The target is a bacterial zinc transporter, or possibly one domain of it: MSHHDHDDHHHNDGHAHAHSHSHHHDHAPAEMSFPEKMIKLLDHWIKHNDEHAKTYKGWADQARQNHLGRAALLIEEAAAMNLAVNEKFEQARALVDKK

The starting binder is an antibody Fv: VH: QVQLVQSGAEVKKPGSSVKVSCKASGYTDRLYRLHWVRQAPGQGLEWIGYINTRIDLIEYNQKFKDKATITADESTNTAYMELSSLRSEDTAVYYCARILFLGSYWGQGTLVTVSS VL: DIQMTQSPSTLSASVGDRVTITCSASSSLFAIHWYQQKPGKAPKLLIYTTSNLQSGVPARFSGSGSGTEFTLTISSLQPDDFATYYCHQLVRTPPTFGQGTKVEVK

Predicted complex (target, then binder):
Amino acid sequence: MSHHDHDDHHHNDGHAHAHSHSHHHDHAPAEMSFPEKMIKLLDHWIKHNDEHAKTYKGWADQARQNHLGRAALLIEEAAAMNLAVNEKFEQARALVDKK
Amino acid sequence: QVQLVQSGAEVKKPGSSVKVSCKASGYTDRLYRLHWVRQAPGQGLEWIGYINTRIDLIEYNQKFKDKATITADESTNTAYMELSSLRSEDTAVYYCARILFLGSYWGQGTLVTVSS
Amino acid sequence: DIQMTQSPSTLSASVGDRVTITCSASSSLFAIHWYQQKPGKAPKLLIYTTSNLQSGVPARFSGSGSGTEFTLTISSLQPDDFATYYCHQLVRTPPTFGQGTKVEVK
Repeated sequence: MSHHDHDDHHHNDGHAHAHSHSHHHDHAPAEMSFPEKMIKLLDHWIKHNDEHAKTYKGWADQARQNHLGRAALLIEEAAAMNLAVNEKFEQARALVDKK
Repeated sequence: QVQLVQSGAEVKKPGSSVKVSCKASGYTDRLYRLHWVRQAPGQGLEWIGYINTRIDLIEYNQKFKDKATITADESTNTAYMELSSLRSEDTAVYYCARILFLGSYWGQGTLVTVSS
Repeated sequence: DIQMTQSPSTLSASVGDRVTITCSASSSLFAIHWYQQKPGKAPKLLIYTTSNLQSGVPARFSGSGSGTEFTLTISSLQPDDFATYYCHQLVRTPPTFGQGTKVEVK
């Protein structure tokens, strides 16, 4: 079966009516320029790195509570370094935004 | 350039509360990684907490967890810090600051004086 | 909490003197900041990430160090440099400041 695939054909002989041509009312939104794409990408990276830094701090706290204090210190430092990475992304974003 | 402009000085009675504002202006800056720092008269600098509105994160120094409440209004690009149950020991200049590894920007400070 | 201990707490100096302020951290840090503060004003960033001079800060200021020991140096003290100086760490939570070093006229 099912019918047979899907593909995708589930079409329909019986609705060979004009696909009410009205089916394409709008084109896709205008394509973003490369600078606009870069800004969206940088914003995405910054947000994800902020979330990662928060997660690392949370696990550092858990590690500390479970007698893994030396590991916790290193994980907390990694979270701080990840926030420093975001500062470079913010600087890059500002340069792209000037163009 | 980022600018942080704080609300004016306040004189308050013990037991009351105060809400200090910090408006960010400049390019497309957001209220993220914005810190609050206090300085009592003749004393050093003491971190209160911070906010990152990008991920809805607020952190407090344990010492101020029951004293300070940090909020933000992104529509006006303004952060707030409310101090409750004021006592004379809360008399200080309160700063907002964006403190980064690669730089920092500080508000002008808000003097809060608690006296009867 | 990371304790940041500055030395000295007060320093009397004359214009033209070489001034050195130290900051000792209770555990290793990969970076610290140095601030200058004058009465009635917000702290002003001088040195970020241990050794990088902030834009607009005179070249007579420099920072160095690593691990637990950090130094701020003013190569030739000027009248504008009489102020209080703070070291600050942002690596561990809570962020902490040194107790300050007041540089005053001899």

Binder residues carry the prefix H: or L: for the heavy or light chain and are numbered sequentially along each chain. Residues without a prefix belong to the target. The structures are modeled and the outcomes computed, so read every effect on binding as a prediction.

The site is helical and rich in charge. On one stretch, CDR-H2 meets Asp50, Glu51, Lys54 and Lys57. On another, CDR-H3 lies against Ala80, Ala84, Glu87 and Lys88, while the light chain reaches Leu73, Glu76, Glu77 and Met81. Each variant is made from the best design so far, called the parent, and is compared with it.

## Variant 1: H:Leu57 to Lys

With H:Leu57 changed to Lys, modeled binding drops sharply. The leucine rests against Lys54, and the variant has no reliable pose to inspect. A reasonable inference is that a positive charge is unwelcome beside that target lysine. The starting design remains the parent.

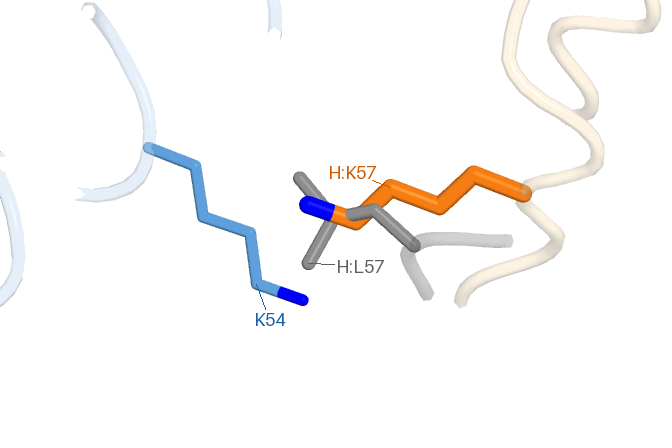
H:Leu57 to Lys beside Lys54, with the old side chain in gray, the new one in orange and the target in blue. Only one of the repeated predictions is pictured each time, with dashes for its possible hydrogen bonds; some don't hold up in repeat predictions, and the text doesn't count them.

## Variant 2: H:Tyr32 to His, H:Leu102 to Gln, L:Thr93 to Gln

Predicted affinity for this triple variant stays about the same. H:His32 adds a hydrogen bond to Glu90. H:Gln102 keeps the backbone hydrogen bond to Glu87 but gives up the leucine's packing against Glu87 and Lys88, and L:Gln93 loses the backbone bond to Glu76. The pose also shifts, trading some packing for new salt bridges, so gains and losses may cancel. Nothing is carried forward.

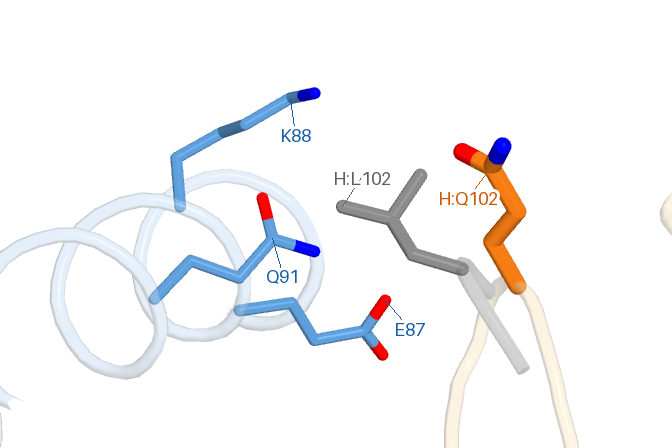
H:Leu102 to Gln, with Glu87, Lys88 and Gln91.

## Variant 3: H:Ile55 to Tyr

Here the change is H:Ile55 to Tyr, and predicted binding worsens. The isoleucine nestles among Asp50, Glu51 and Lys54. A tyrosine ring may be too large for that space, although the variant's pose is too uncertain to show this. The isoleucine stays.

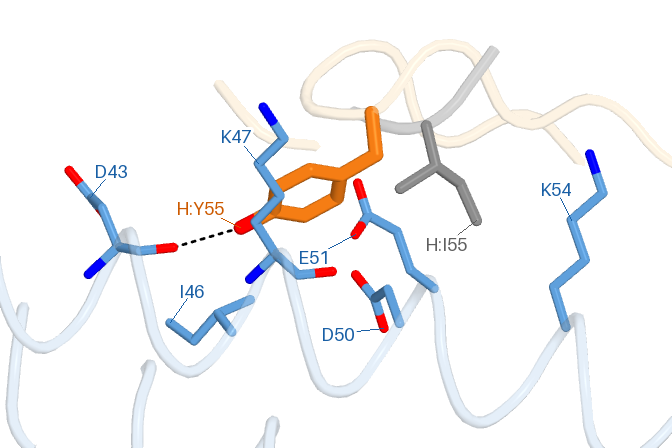
H:Ile55 to Tyr, with target residues including Lys47, Asp50, Glu51 and Lys54.

## Variant 4: H:Leu102 to Phe

The sequence carrying H:Leu102 to Phe is predicted to bind more tightly. Phenylalanine preserves the backbone bond to Glu87 and the packing against Glu87 and Lys88, and it also reaches Ala84. Alanine's small side chain probably leaves room for a broad ring to lie on the helix. Nearby, H:Arg98 gains a salt bridge with Glu90. This variant becomes the parent.

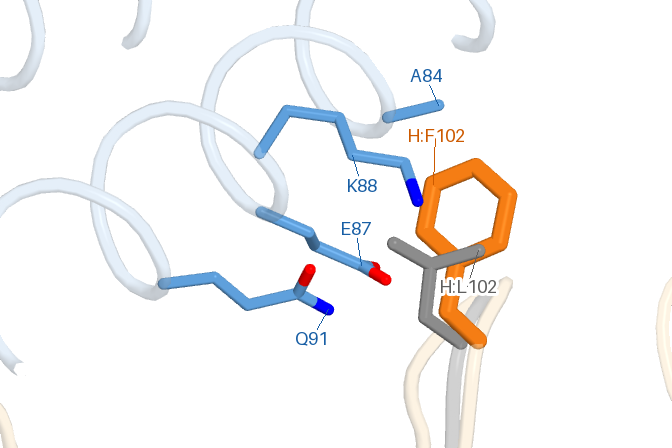
H:Leu102 to Phe, with Ala84, Glu87, Lys88 and Gln91.

## Variant 5: H:Asp29 to Asn, L:Phe30 to Val

When these two changes are tried together, computed binding drops. L:Phe30 covers Glu77 and Met81, whereas the shorter valine only grazes Glu77. Other contacts rearrange, and the H:Arg98 salt bridge is among those lost. Neither H:Asp29 nor H:Asn29 holds a steady contact, so the missing ring is the likelier cause, though it is not tested alone. Both changes are dropped.

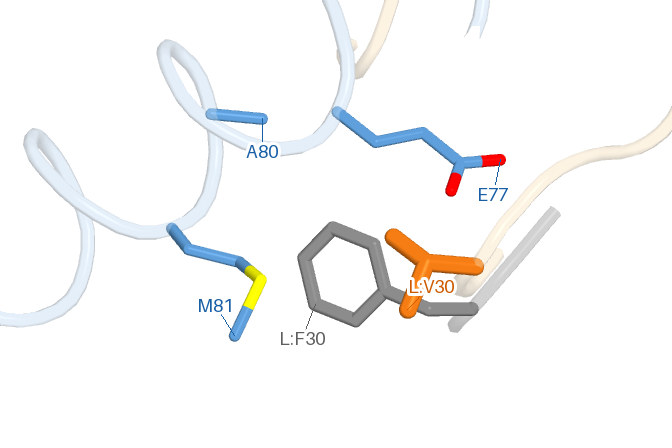
L:Phe30 to Val, with Glu77, Ala80 and Met81.

## Variant 6: H:Leu57 to Asp, L:Arg92 to His

Predicted affinity for this pair goes up. H:Asp57 still lies against Lys54 and now forms a salt bridge with it. L:His92 stays on Leu73 and replaces packing against Glu76 with a hydrogen bond, while L:Thr93 loses its backbone bond to that glutamate.

Recall that lysine at H:57 fares badly. Both results fit a preference for a charge opposite to that of Lys54, but the histidine may also contribute here. Both changes enter the parent.

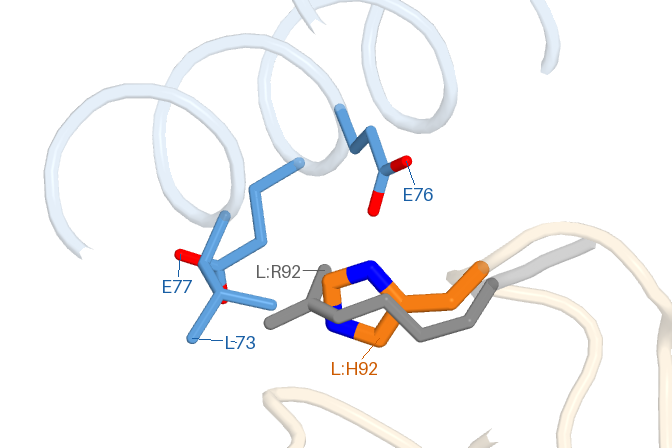
L:Arg92 to His, with Leu73, Glu76 and Glu77.

## Variant 7: H:Tyr32 to Phe, L:Thr50 to Ile

Consider these two changes, each removing a hydroxyl group: predicted binding holds. Either ring at H:32 only brushes Glu90, and neither residue at L:50 engages the target. The added hydrophobicity seems to have little to act on, and the parent is retained.

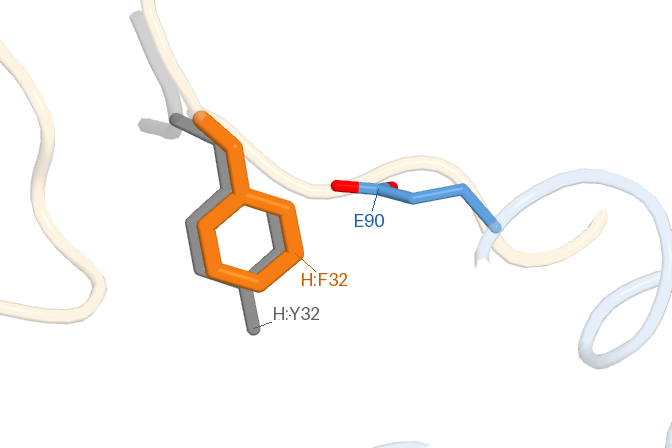
H:Tyr32 to Phe, with Glu90.

## Variant 8: L:Ser51 to Asp

The sequence with L:Ser51 to Asp is expected to bind about as tightly as the parent. This CDR-L2 position makes no lasting target contact before or after, so the new charge has no evident partner. The change is not kept.

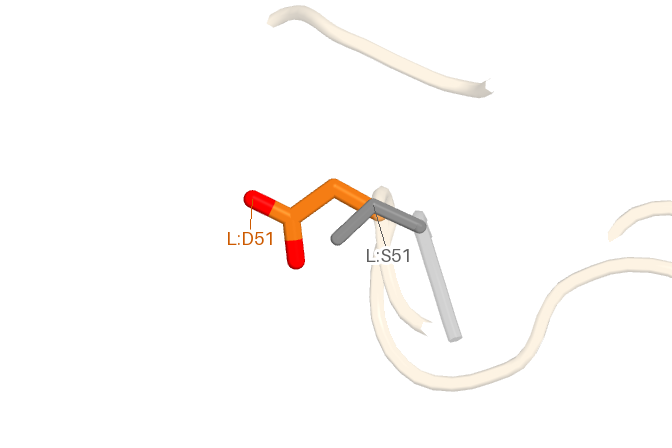
L:Ser51 to Asp, with no target residue near enough to draw.

## Variant 9: H:Tyr50 to His

With H:Tyr50 changed to His, modeled binding holds steady. The tyrosine in CDR-H2 just reaches Lys57, and the smaller histidine loses that marginal contact, apparently at little cost. The parent keeps its tyrosine.

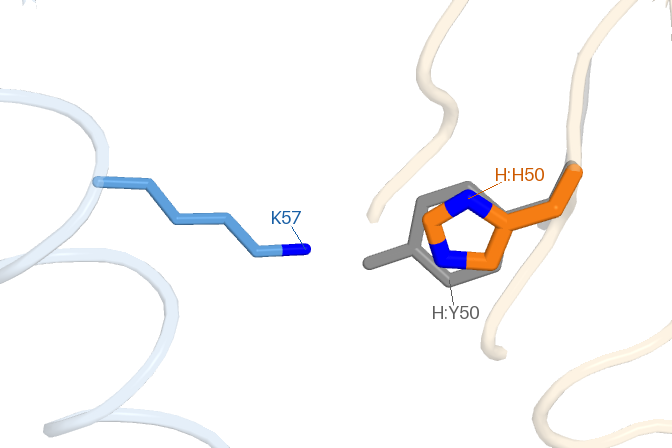
H:Tyr50 to His, with Lys57.

## Variant 10: H:Tyr50 to Asn

Predicted affinity for the H:Tyr50 to Asn variant is essentially unchanged. Asparagine also makes no steady contact with the target. Taken with the histidine result, this suggests that the interface does not need a ring here. The parent stays as it is.

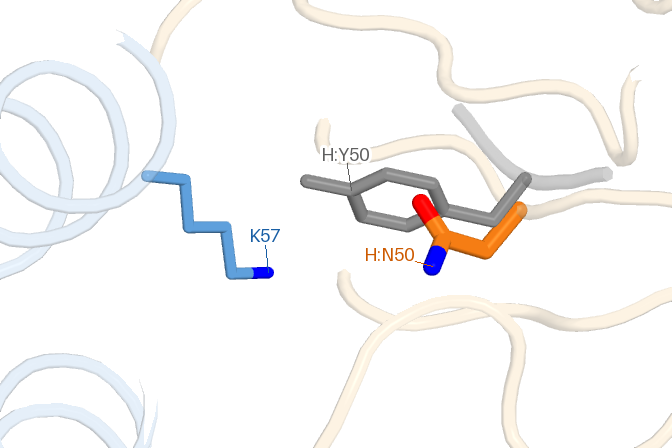
H:Tyr50 to Asn, with Lys57.

## Variant 11: H:Ile55 to Arg, L:Phe30 to Asn

Here two hydrophobic side chains become polar, and predicted binding worsens greatly. In the parent, H:Ile55 sits against Asp50, Glu51 and Lys54, and L:Phe30 against Glu77, Ala80 and Met81. The variant cannot be placed reliably on the target. Lost packing at both patches is a plausible cause, consistent with variants 3 and 5, but the two effects cannot be separated. Neither change is kept.

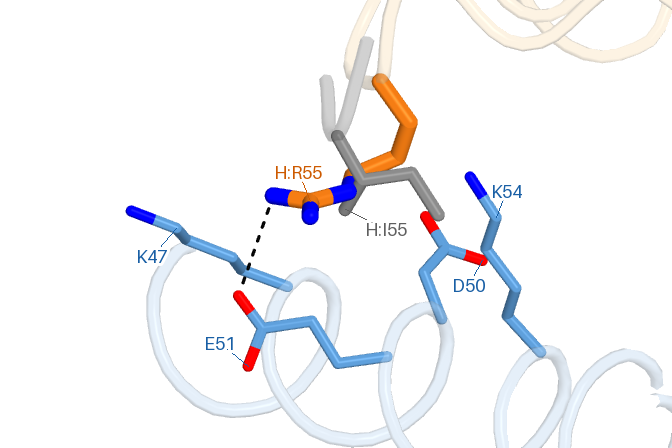
H:Ile55 to Arg, with Lys47, Asp50, Glu51 and Lys54.

## Variant 12: H:Asp29 to Tyr, H:Arg30 to Lys, L:Ile32 to Leu

The sequence containing these three changes is predicted to bind much as the parent does. None of these positions, in CDR-H1 and CDR-L1, holds the target steadily in either design. H:Arg33 loses its hydrogen bond to the Leu83 backbone with no clear penalty. The variant is set aside.

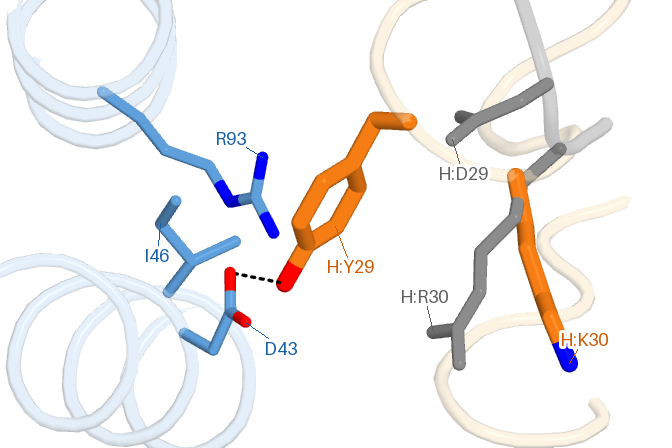
H:Asp29 to Tyr and H:Arg30 to Lys, with the old binder laid onto the new pose and Asp43, Ile46 and Arg93 drawn.

## Variant 13: H:Asp29 to Tyr, H:Ile99 to Leu, H:Leu100 to Lys

When these three changes are tried together, computed binding rises. H:29 and H:99 still lack steady target contacts, and H:Lys100 leans on Glu87 as the leucine does in the parent. Elsewhere, L:Thr93 gains a hydrogen bond to Lys57, while H:Arg33 loses its bond to the Leu83 backbone and its salt bridge with Glu87.

A lysine could suit this acidic neighborhood, but it forms no salt bridge, and the contacts do not clearly explain the gain. All three changes pass into the parent, with none singled out for credit.

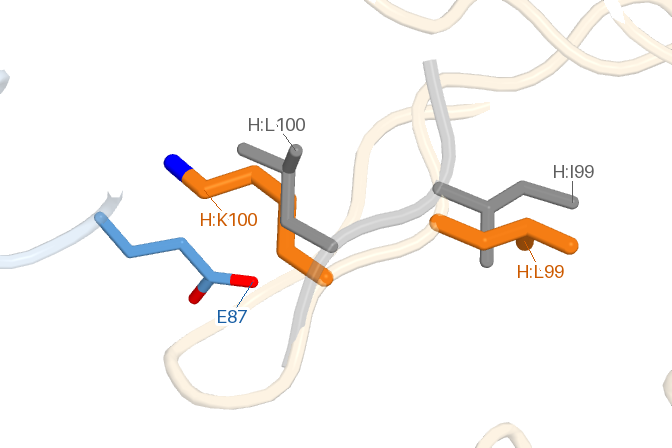
H:Leu100 to Lys and H:Ile99 to Leu, with Glu87.

## Variant 14: H:Arg54 to Gly, H:Asp57 to Tyr, H:Phe102 to Asn

Predicted affinity for this combination goes down. H:Arg54 lies along Ile46, Lys47 and Asp50 and forms salt bridges with Asp50 and Glu90, whereas glycine retains only a slight touch on Lys47. H:Tyr57 packs against Lys54 but cannot pair with its charge. H:Asn102 holds on to Glu87 and lets go of Ala84 and Lys88. Any of these losses could matter, and a new bridge from H:Arg33 to Glu90 evidently does not make up for them. The parent stands.

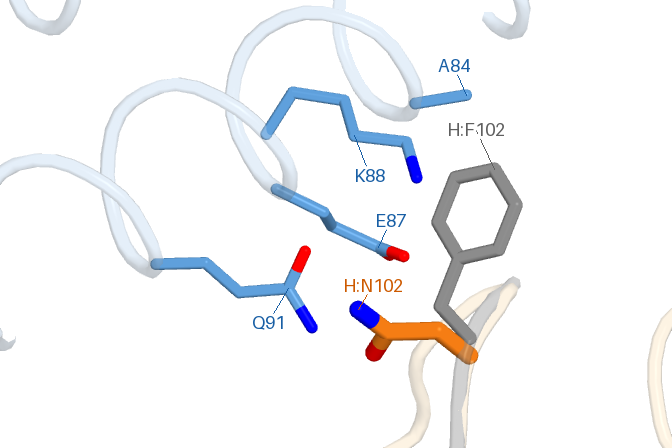
H:Phe102 to Asn, with Ala84, Glu87, Lys88 and Gln91.

## Variant 15: H:Phe102 to Val

Now take H:Phe102 to Val alone: predicted binding worsens. The backbone bond to Glu87 survives, but the packing against Ala84, Glu87 and Lys88 disappears. Hydrophobic character seems insufficient when the side chain is too short to reach the helix. Phenylalanine is retained.

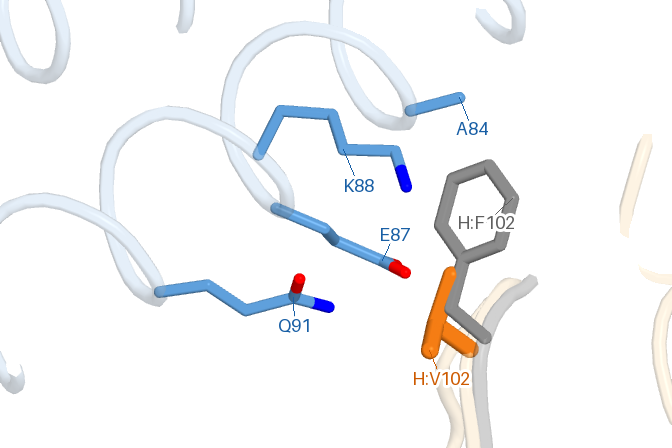
H:Phe102 to Val, with Ala84, Glu87, Lys88 and Gln91.

## Variant 16: H:Phe102 to Pro

The sequence with H:Phe102 to Pro is predicted to bind far more loosely. Proline loses both the packing and the backbone bond to Glu87, and merely skims Gln91. Its neighbor H:Phe101 also loses its own backbone bond to Glu87 and its hold on Ala80 and Ala84.

Proline has no backbone NH to donate and restricts the shape of a loop. That probably explains why the damage spreads further than with valine. The change is discarded.

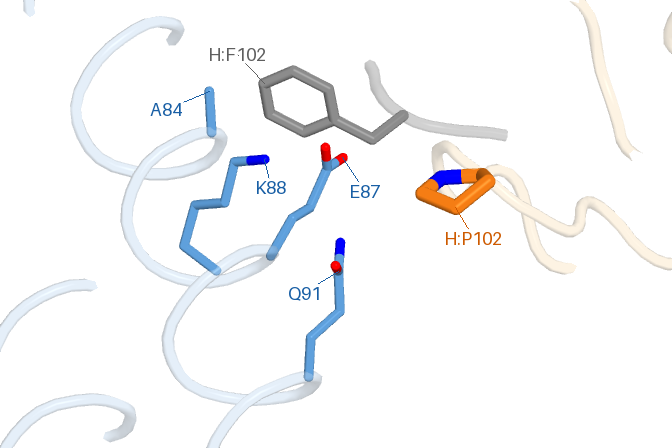
H:Phe102 to Pro, with Ala84, Glu87, Lys88 and Gln91.

## Variant 17: H:Tyr27 to His

With H:Tyr27 changed to His, modeled binding stays level. The tyrosine in CDR-H1 rests on Asp97 and hydrogen bonds to its backbone, and histidine does neither. H:Glu59 and L:Thr93 also lose their links to Lys57. The contacts do not explain why so little changes, though these interactions may simply contribute little. The change is not carried forward.

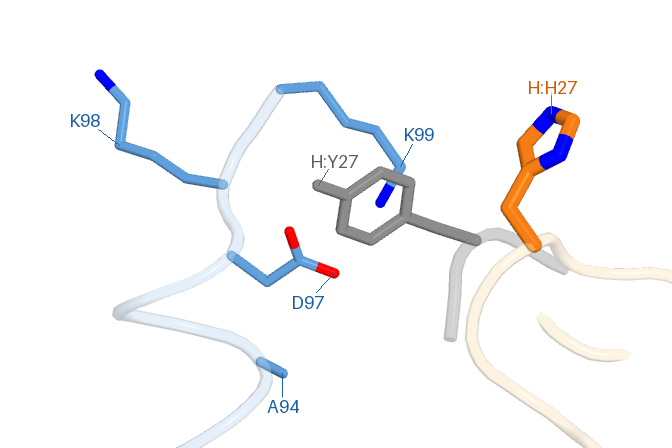
H:Tyr27 to His, with Ala94, Asp97, Lys98 and Lys99.

## Variant 18: H:Arg33 to Ile, H:Ile58 to Thr, L:Leu90 to Ile

Predicted affinity for this triple variant remains about the same. In this parent H:Arg33 only packs against Leu83, so isoleucine gives up little. H:58 has no steady target contact, and either residue at L:90 scarcely meets Ala80. The contacts of H:Arg54 with Lys47 and of L:Thr93 with Lys57 also lapse without evident cost. The parent is kept.

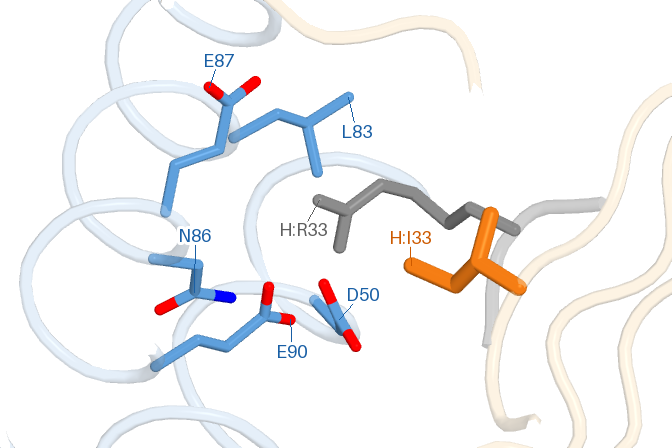
H:Arg33 to Ile, with Asp50, Leu83, Asn86, Glu87 and Glu90.

## What the target wants

The best design is variant 13, predicted to bind far better than the start and with a confidently modeled interface. It carries H:Asp29 to Tyr, H:Leu57 to Asp, H:Ile99 to Leu, H:Leu100 to Lys, H:Leu102 to Phe and L:Arg92 to His.

Its sequence is: VH: QVQLVQSGAEVKKPGSSVKVSCKASGYTYRLYRLHWVRQAPGQGLEWIGYINTRIDDIEYNQKFKDKATITADESTNTAYMELSSLRSEDTAVYYCARLKFFGSYWGQGTLVTVSS VL: DIQMTQSPSTLSASVGDRVTITCSASSSLFAIHWYQQKPGKAPKLLIYTTSNLQSGVPARFSGSGSGTEFTLTISSLQPDDFATYYCHQLVHTPPTFGQGTKVEVK

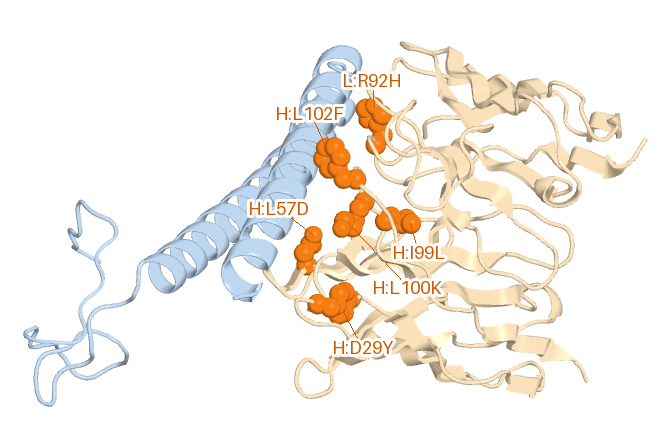
The final complex, with the target in pale blue, the binder in pale orange and the side chains that differ from the start as orange spheres.

The predictions favor a CDR-H3 that lays aromatic rings over Ala80 and Ala84 while its backbone hydrogen bonds to Glu87. H:Phe101 and H:Phe102 do this together. The evidence is cleanest at H:102, where single changes place phenylalanine above leucine and valine, and far above proline.

In CDR-H2, the favored arrangement combines a compact hydrophobic residue with complementary charges. H:Ile55 fits among Asp50, Glu51 and Lys54, H:Asp57 pairs with Lys54, and H:Arg54 bridges Asp50 and Glu90. On the light chain, the predictions favor a large ring at L:30 over Glu77, Ala80 and Met81, and they accommodate a hydrogen-bonding histidine at L:92 beside Glu76. Support for H:Arg54, H:Asp57, L:Phe30 and L:His92 comes from combined changes and is less certain, as is that for H:Lys100 beside Glu87.

Avoid proline or a short side chain at H:102, a positive charge at H:57 and a bulky replacement at H:55, and be wary of shrinking L:Phe30. The changes tried at H:27, H:32, H:33, H:50, L:50 and L:51 leave predicted binding about where it is, so these positions appear to offer more freedom, provided the aromatic packing and the backbone bonds to Glu87 are preserved.